Design review of a nanobody against a RatA family toxin

This site on the type II toxin-antitoxin system RatA family toxin poses a mixed chemical problem. Nonpolar side chains on strands and loops lie beside exposed backbone and charged groups, so a binder has to cover greasy surface while accommodating its polar neighbors. All structures and binding effects described here were inferred by computation, and none was measured.

Target sequence: MDISRTALVPFSPDQMYRLVEDVNAYPEFLSWCTGATVLEQGETTQLASLDIAAAGIRKQFTTRNTLTPGRRLDMHLVDGPFRKLNGAWLFEALGDAGCKVTLTMSFETMGLFGGAFGRGFAHVADRLVADFTRRAEAVYR

Starting nanobody: QLQLVESGGGLVQAGGSMRLSCAASRNSDLVLAGWHRQAPGKQRELVAKILLDITLYADSVKGRFTISRDNTKNTVYLQMNSLKVEDTAVYYCAAYDLDAEKQYWGQGTQVTVSS

Numbering is sequential along each chain, not by an antibody scheme, and residues belong to the nanobody unless marked as the target's. Each mutant was built on and compared with the best design so far, called the reference.

The first mutant combined T55A and L56V in CDR2. T55 made a backbone hydrogen bond to target R141, and L56 lay against target F11 and R141. Computed binding was essentially unchanged, and the start remained the reference. A55 only grazed target R141, while V56 settled on target P10 and F11, so gains and losses may have cancelled.

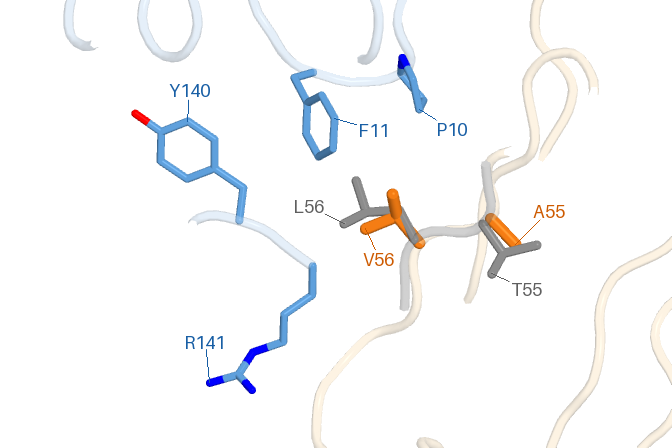
T55A and L56V near target P10, F11 and R141, with old side chains gray, new ones orange and target residues blue. The close-ups each come from a single predicted structure, whose polar contacts are dashed; some don't hold up in repeat predictions, and the text doesn't count them.

L56V was next paired with L52D, at a CDR2 position without steady target contact. This mutant was predicted to bind far better and became the reference. V56 again traded target R141 for P10, and D52 stayed off the interface. Replacing an exposed leucine with aspartate may have suited the loop, though keeping T55 could also have let a benefit of valine show.

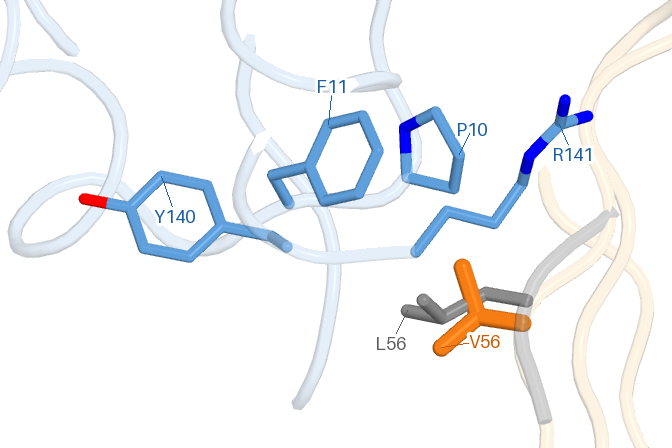
L56V beside target P10, F11, Y140 and R141.

V31I in CDR1 came with Q103E in CDR3. V31 had brushed target L8, while Q103 rested on target G95 and hydrogen-bonded to the backbone of target D96. Computed binding went down. I31 had no lasting contact, and E103 kept the hydrogen bond but put a negative charge beside target D96, a likely source of repulsion.

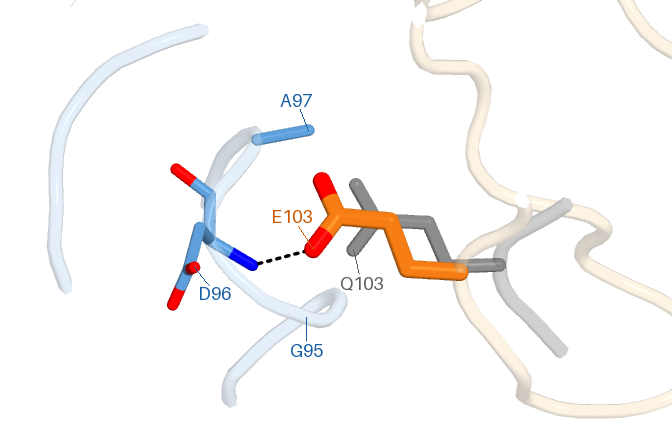
Q103E beside target G95, D96 and A97.

L51K and Y96H altered a CDR2 leucine spanning target L8, V9 and P10 and a CDR3 tyrosine covering target L94 and G95. The mutant was far less likely to bind, by the model, and could not be placed reliably on the target. Burying a charge in a nonpolar patch is a plausible cause, although histidine may have contributed.

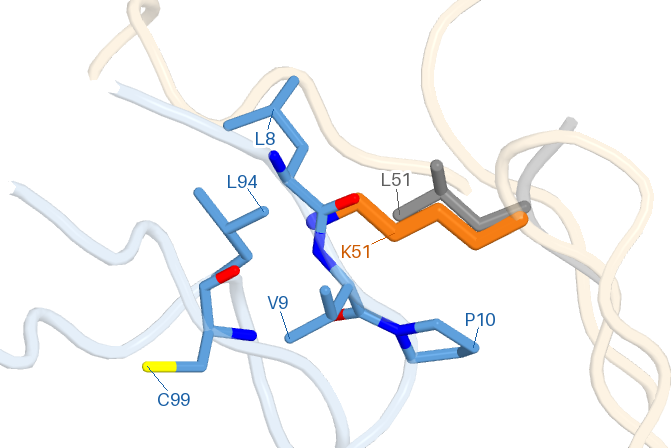
L51K laid onto the earlier design's pose, near target L8, V9 and P10.

V56M lengthened the side chain on target P10 and F11, and Q103N shortened the one reaching target G95 and D96. Together they were predicted to weaken binding greatly. No dependable bound arrangement emerged, so crowding by methionine and a lost hydrogen bond remain conjectures.

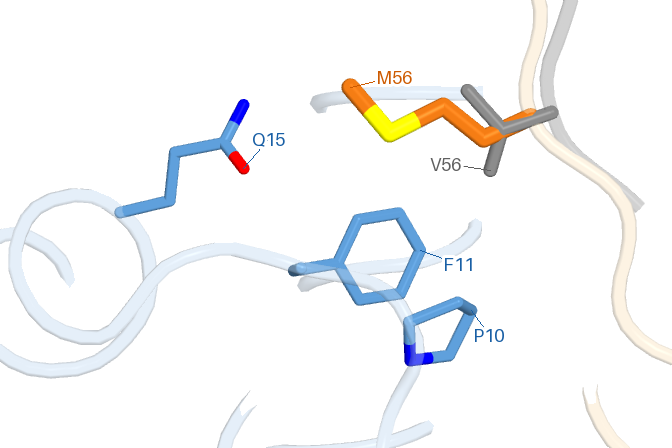
V56M beside target P10, F11 and Q15.

L51I and I54L exchanged isomers in CDR2, where L51 covered target L8, V9 and P10, and I54 met target P10, F11 and E137. Computed binding fell sharply. I51 kept the same partners, but L54 left target F11 and picked up V9 and T133, while L32 lost target P10. Since hydrophobicity hardly changed, side-chain shape probably mattered at one or both positions.

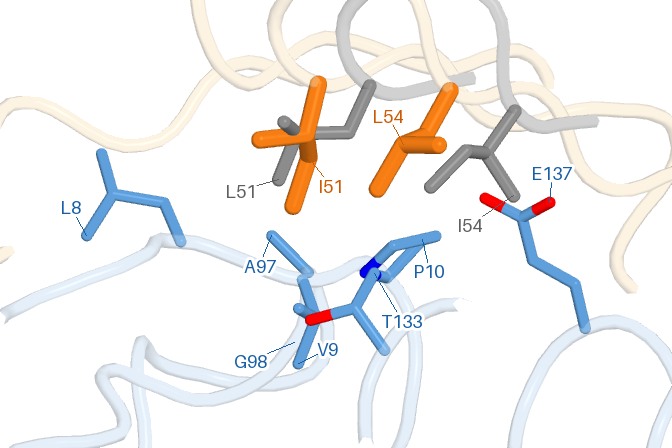
L51I and I54L among target L8, V9, P10, T133 and E137.

In CDR3, E101K changed a residue with no regular target partner, and Q103E again changed the glutamine on target G95 and D96. The pair was predicted to bind worse. K101 found no partner, and E103 lost its packing and hydrogen bond while remaining near target D96, again suggesting repulsion.

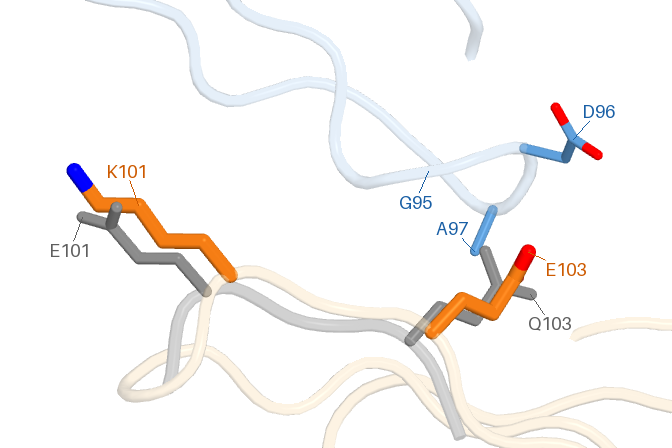
E101K and Q103E with target G95, D96 and A97.

S28A and A33M changed CDR1 residues that had no steady hold on the target. By the model, this mutant was more likely to bind, and it became the reference. Neither new side chain engaged the target, though L32 shifted from target L94 to A97. An effect on loop shape is possible, but the contacts do not explain the gain.

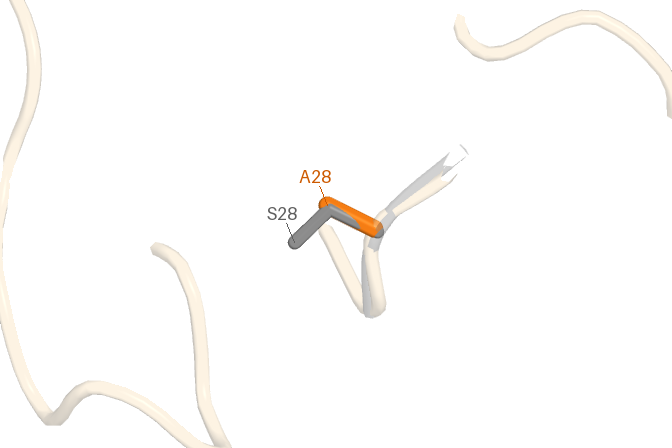
S28A, with no target residue close enough to draw.

K49W was combined with I54L. In CDR2, K49 hydrogen-bonded to the backbone of target P10 and A97, and I54 lay on target P10, F11 and E137. Predicted binding was much worse, with no credible placement on the target. Tryptophan probably could not reproduce lysine's bridge between backbone groups, although I54L had also appeared in an earlier large loss.

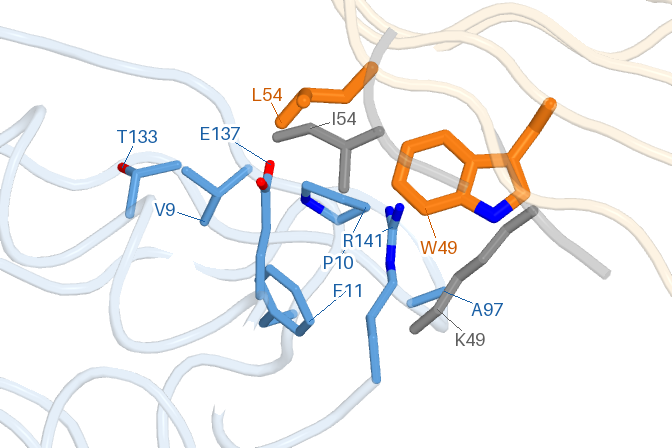
K49W and I54L near target P10, F11, A97 and E137.

K49F replaced the same bridging lysine, alongside Q103N at the glutamine that now bonded to both backbone and side chain of target D96. Computed binding dropped steeply, and the bound position was uncertain. Phenylalanine's side chain donates no hydrogen bonds and asparagine has less reach, so both polar attachments may have suffered.

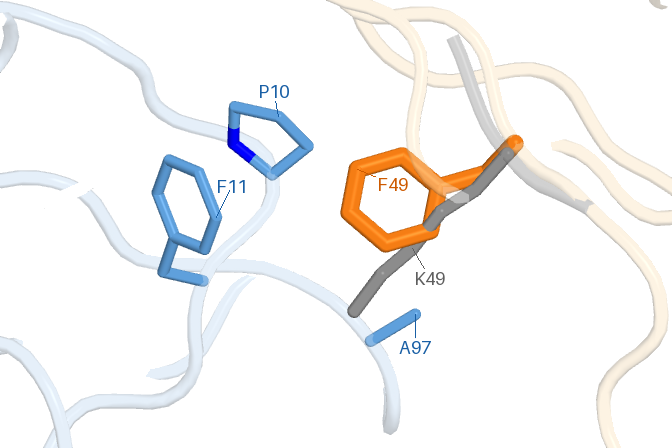
K49F laid onto the earlier design's pose, near target P10, F11 and A97.

K49V and I54H put valine at the bridge to target P10 and A97, and histidine at the contact with target P10, F11 and E137. The model made this mutant far less likely to bind and gave it no settled placement. Lost hydrogen bonds, poorer nonpolar packing or both could account for that.

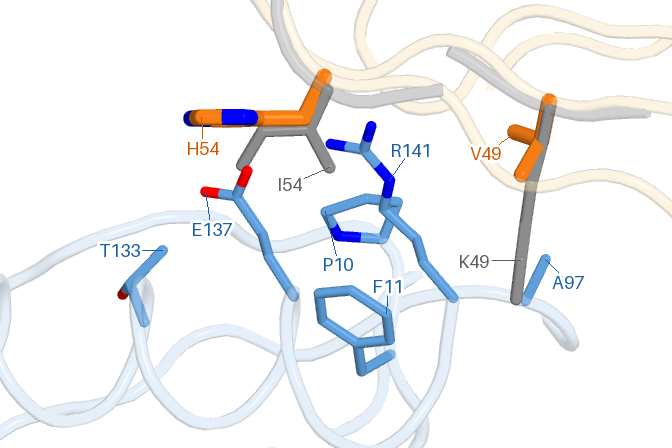
K49V and I54H laid onto the earlier design's pose, near target P10, F11, A97 and E137.

A28S restored a serine away from the interface, while Q103N shortened the amide on target G95 and D96. The combination was predicted to weaken binding. S28 still had no partner, and N103 only skimmed those target residues, without hydrogen bonds. Glutamine's extra methylene probably supplied the necessary reach, though the reversion may also have cost something.

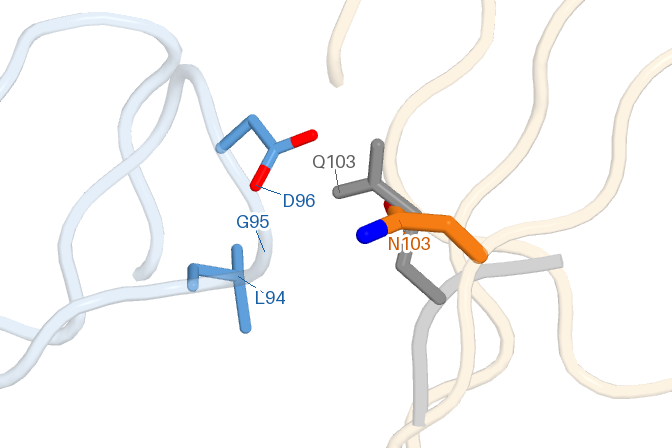
Q103N beside target L94, G95 and D96.

L51D and Y96R introduced charges where leucine had covered target L8, V9 and P10, and tyrosine target L94 and G95. Computed binding went far down, and no trustworthy complex formed. As with L51K, the likely penalty was stripping water from a charge against nonpolar surface, but neither mutation was tested alone.

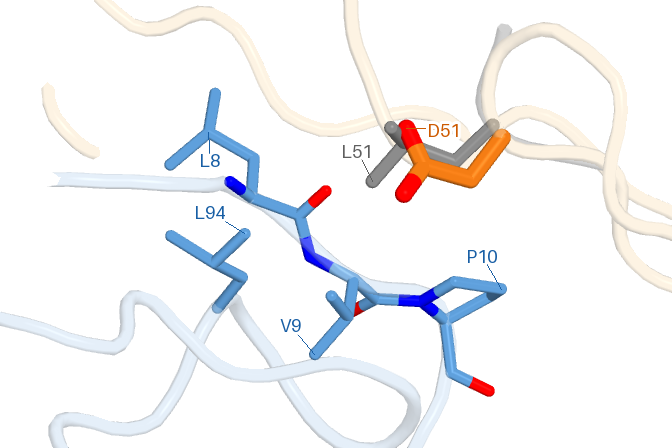
L51D laid onto the earlier design's pose, near target L8, V9, P10 and L94.

D29N in CDR1 and D53S in CDR2 neutralized aspartates that lacked steady target contacts. The mutant was predicted to bind better and became the reference. Its contacts were unchanged and offer no explanation. Less negative charge might ease the approach to target D96 and E137, but the earlier gain with L52D argues against a simple charge rule.

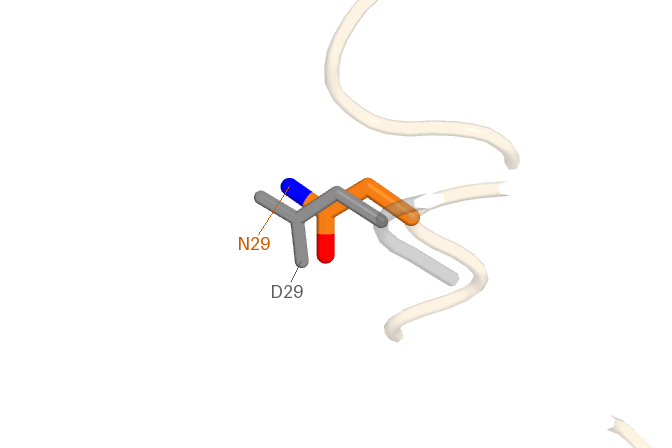
D29N, with no target residue near enough to show.

A100F enlarged a CDR3 residue that made no consistent contact, and Q103E replaced the glutamine bonded to target D96. The result was less likely to bind, by the model. F100 gained no contact, while E103 kept the bond to the backbone of target D96 but lost the one to its side chain. Neighboring like charges were again the probable cost.

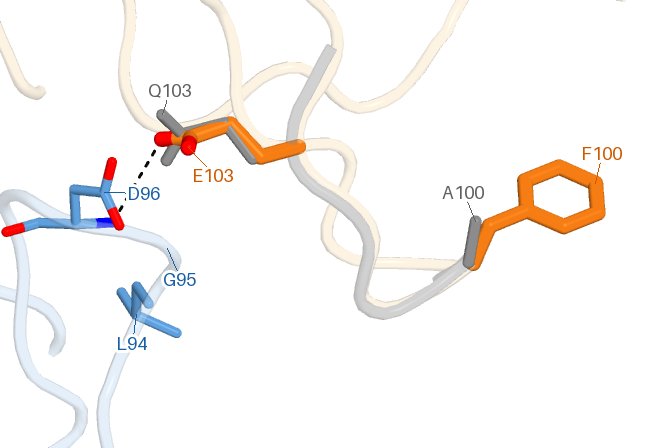
A100F and Q103E with target L94, G95 and D96.

V56A trimmed the valine on target P10 and F11, and L98I reshaped a CDR3 leucine on target L8. Computed binding declined. I98 still met target L8, whereas A56 scarcely reached its partners, making lost packing at position 56 the likelier cause.

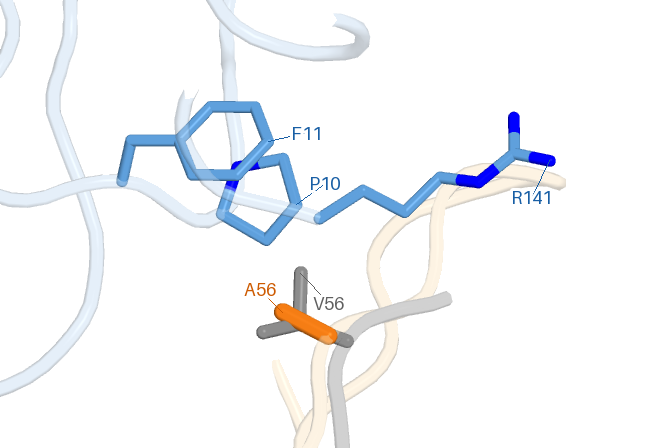
V56A beside target P10, F11 and R141.

The best design overall carried S28A, D29N, A33M, L52D, D53S and L56V. It had a confidently modelled interface and was predicted to bind far better than the start.

Final nanobody: QLQLVESGGGLVQAGGSMRLSCAASRNANLVLMGWHRQAPGKQRELVAKILDSITVYADSVKGRFTISRDNTKNTVYLQMNSLKVEDTAVYYCAAYDLDAEKQYWGQGTQVTVSS

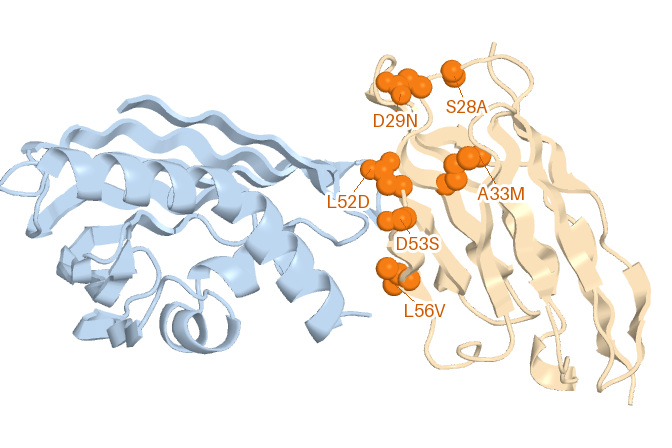
The final complex, with the target pale blue, the nanobody pale orange and side chains that differ from the start as orange spheres.

For this target, the predictions favor closely fitted aliphatic side chains over the target stretch from L8 to F11. L51, I54 and V56 supplied them, supported by V31, L32 and L98, while aromatic Y96 covered target L94 and G95. The favored polar attachments are lysine at 49 for the backbone of target P10 and A97, a long neutral amide at 103 for target D96, and the backbone hydrogen bond from T55 to target R141. Loop positions outside the interface also deserve attention, since every retained mutation except L56V lay there.

Because mutations came in pairs, individual preferences remain inferences. The predictions argue against charge at 51, nonpolar replacements at 49, glutamate or asparagine at 103, histidine or arginine at 96, and alanine or methionine at 56. They also favor keeping leucine at 51 and isoleucine at 54, where even exchanging the isomers brought a large computed loss.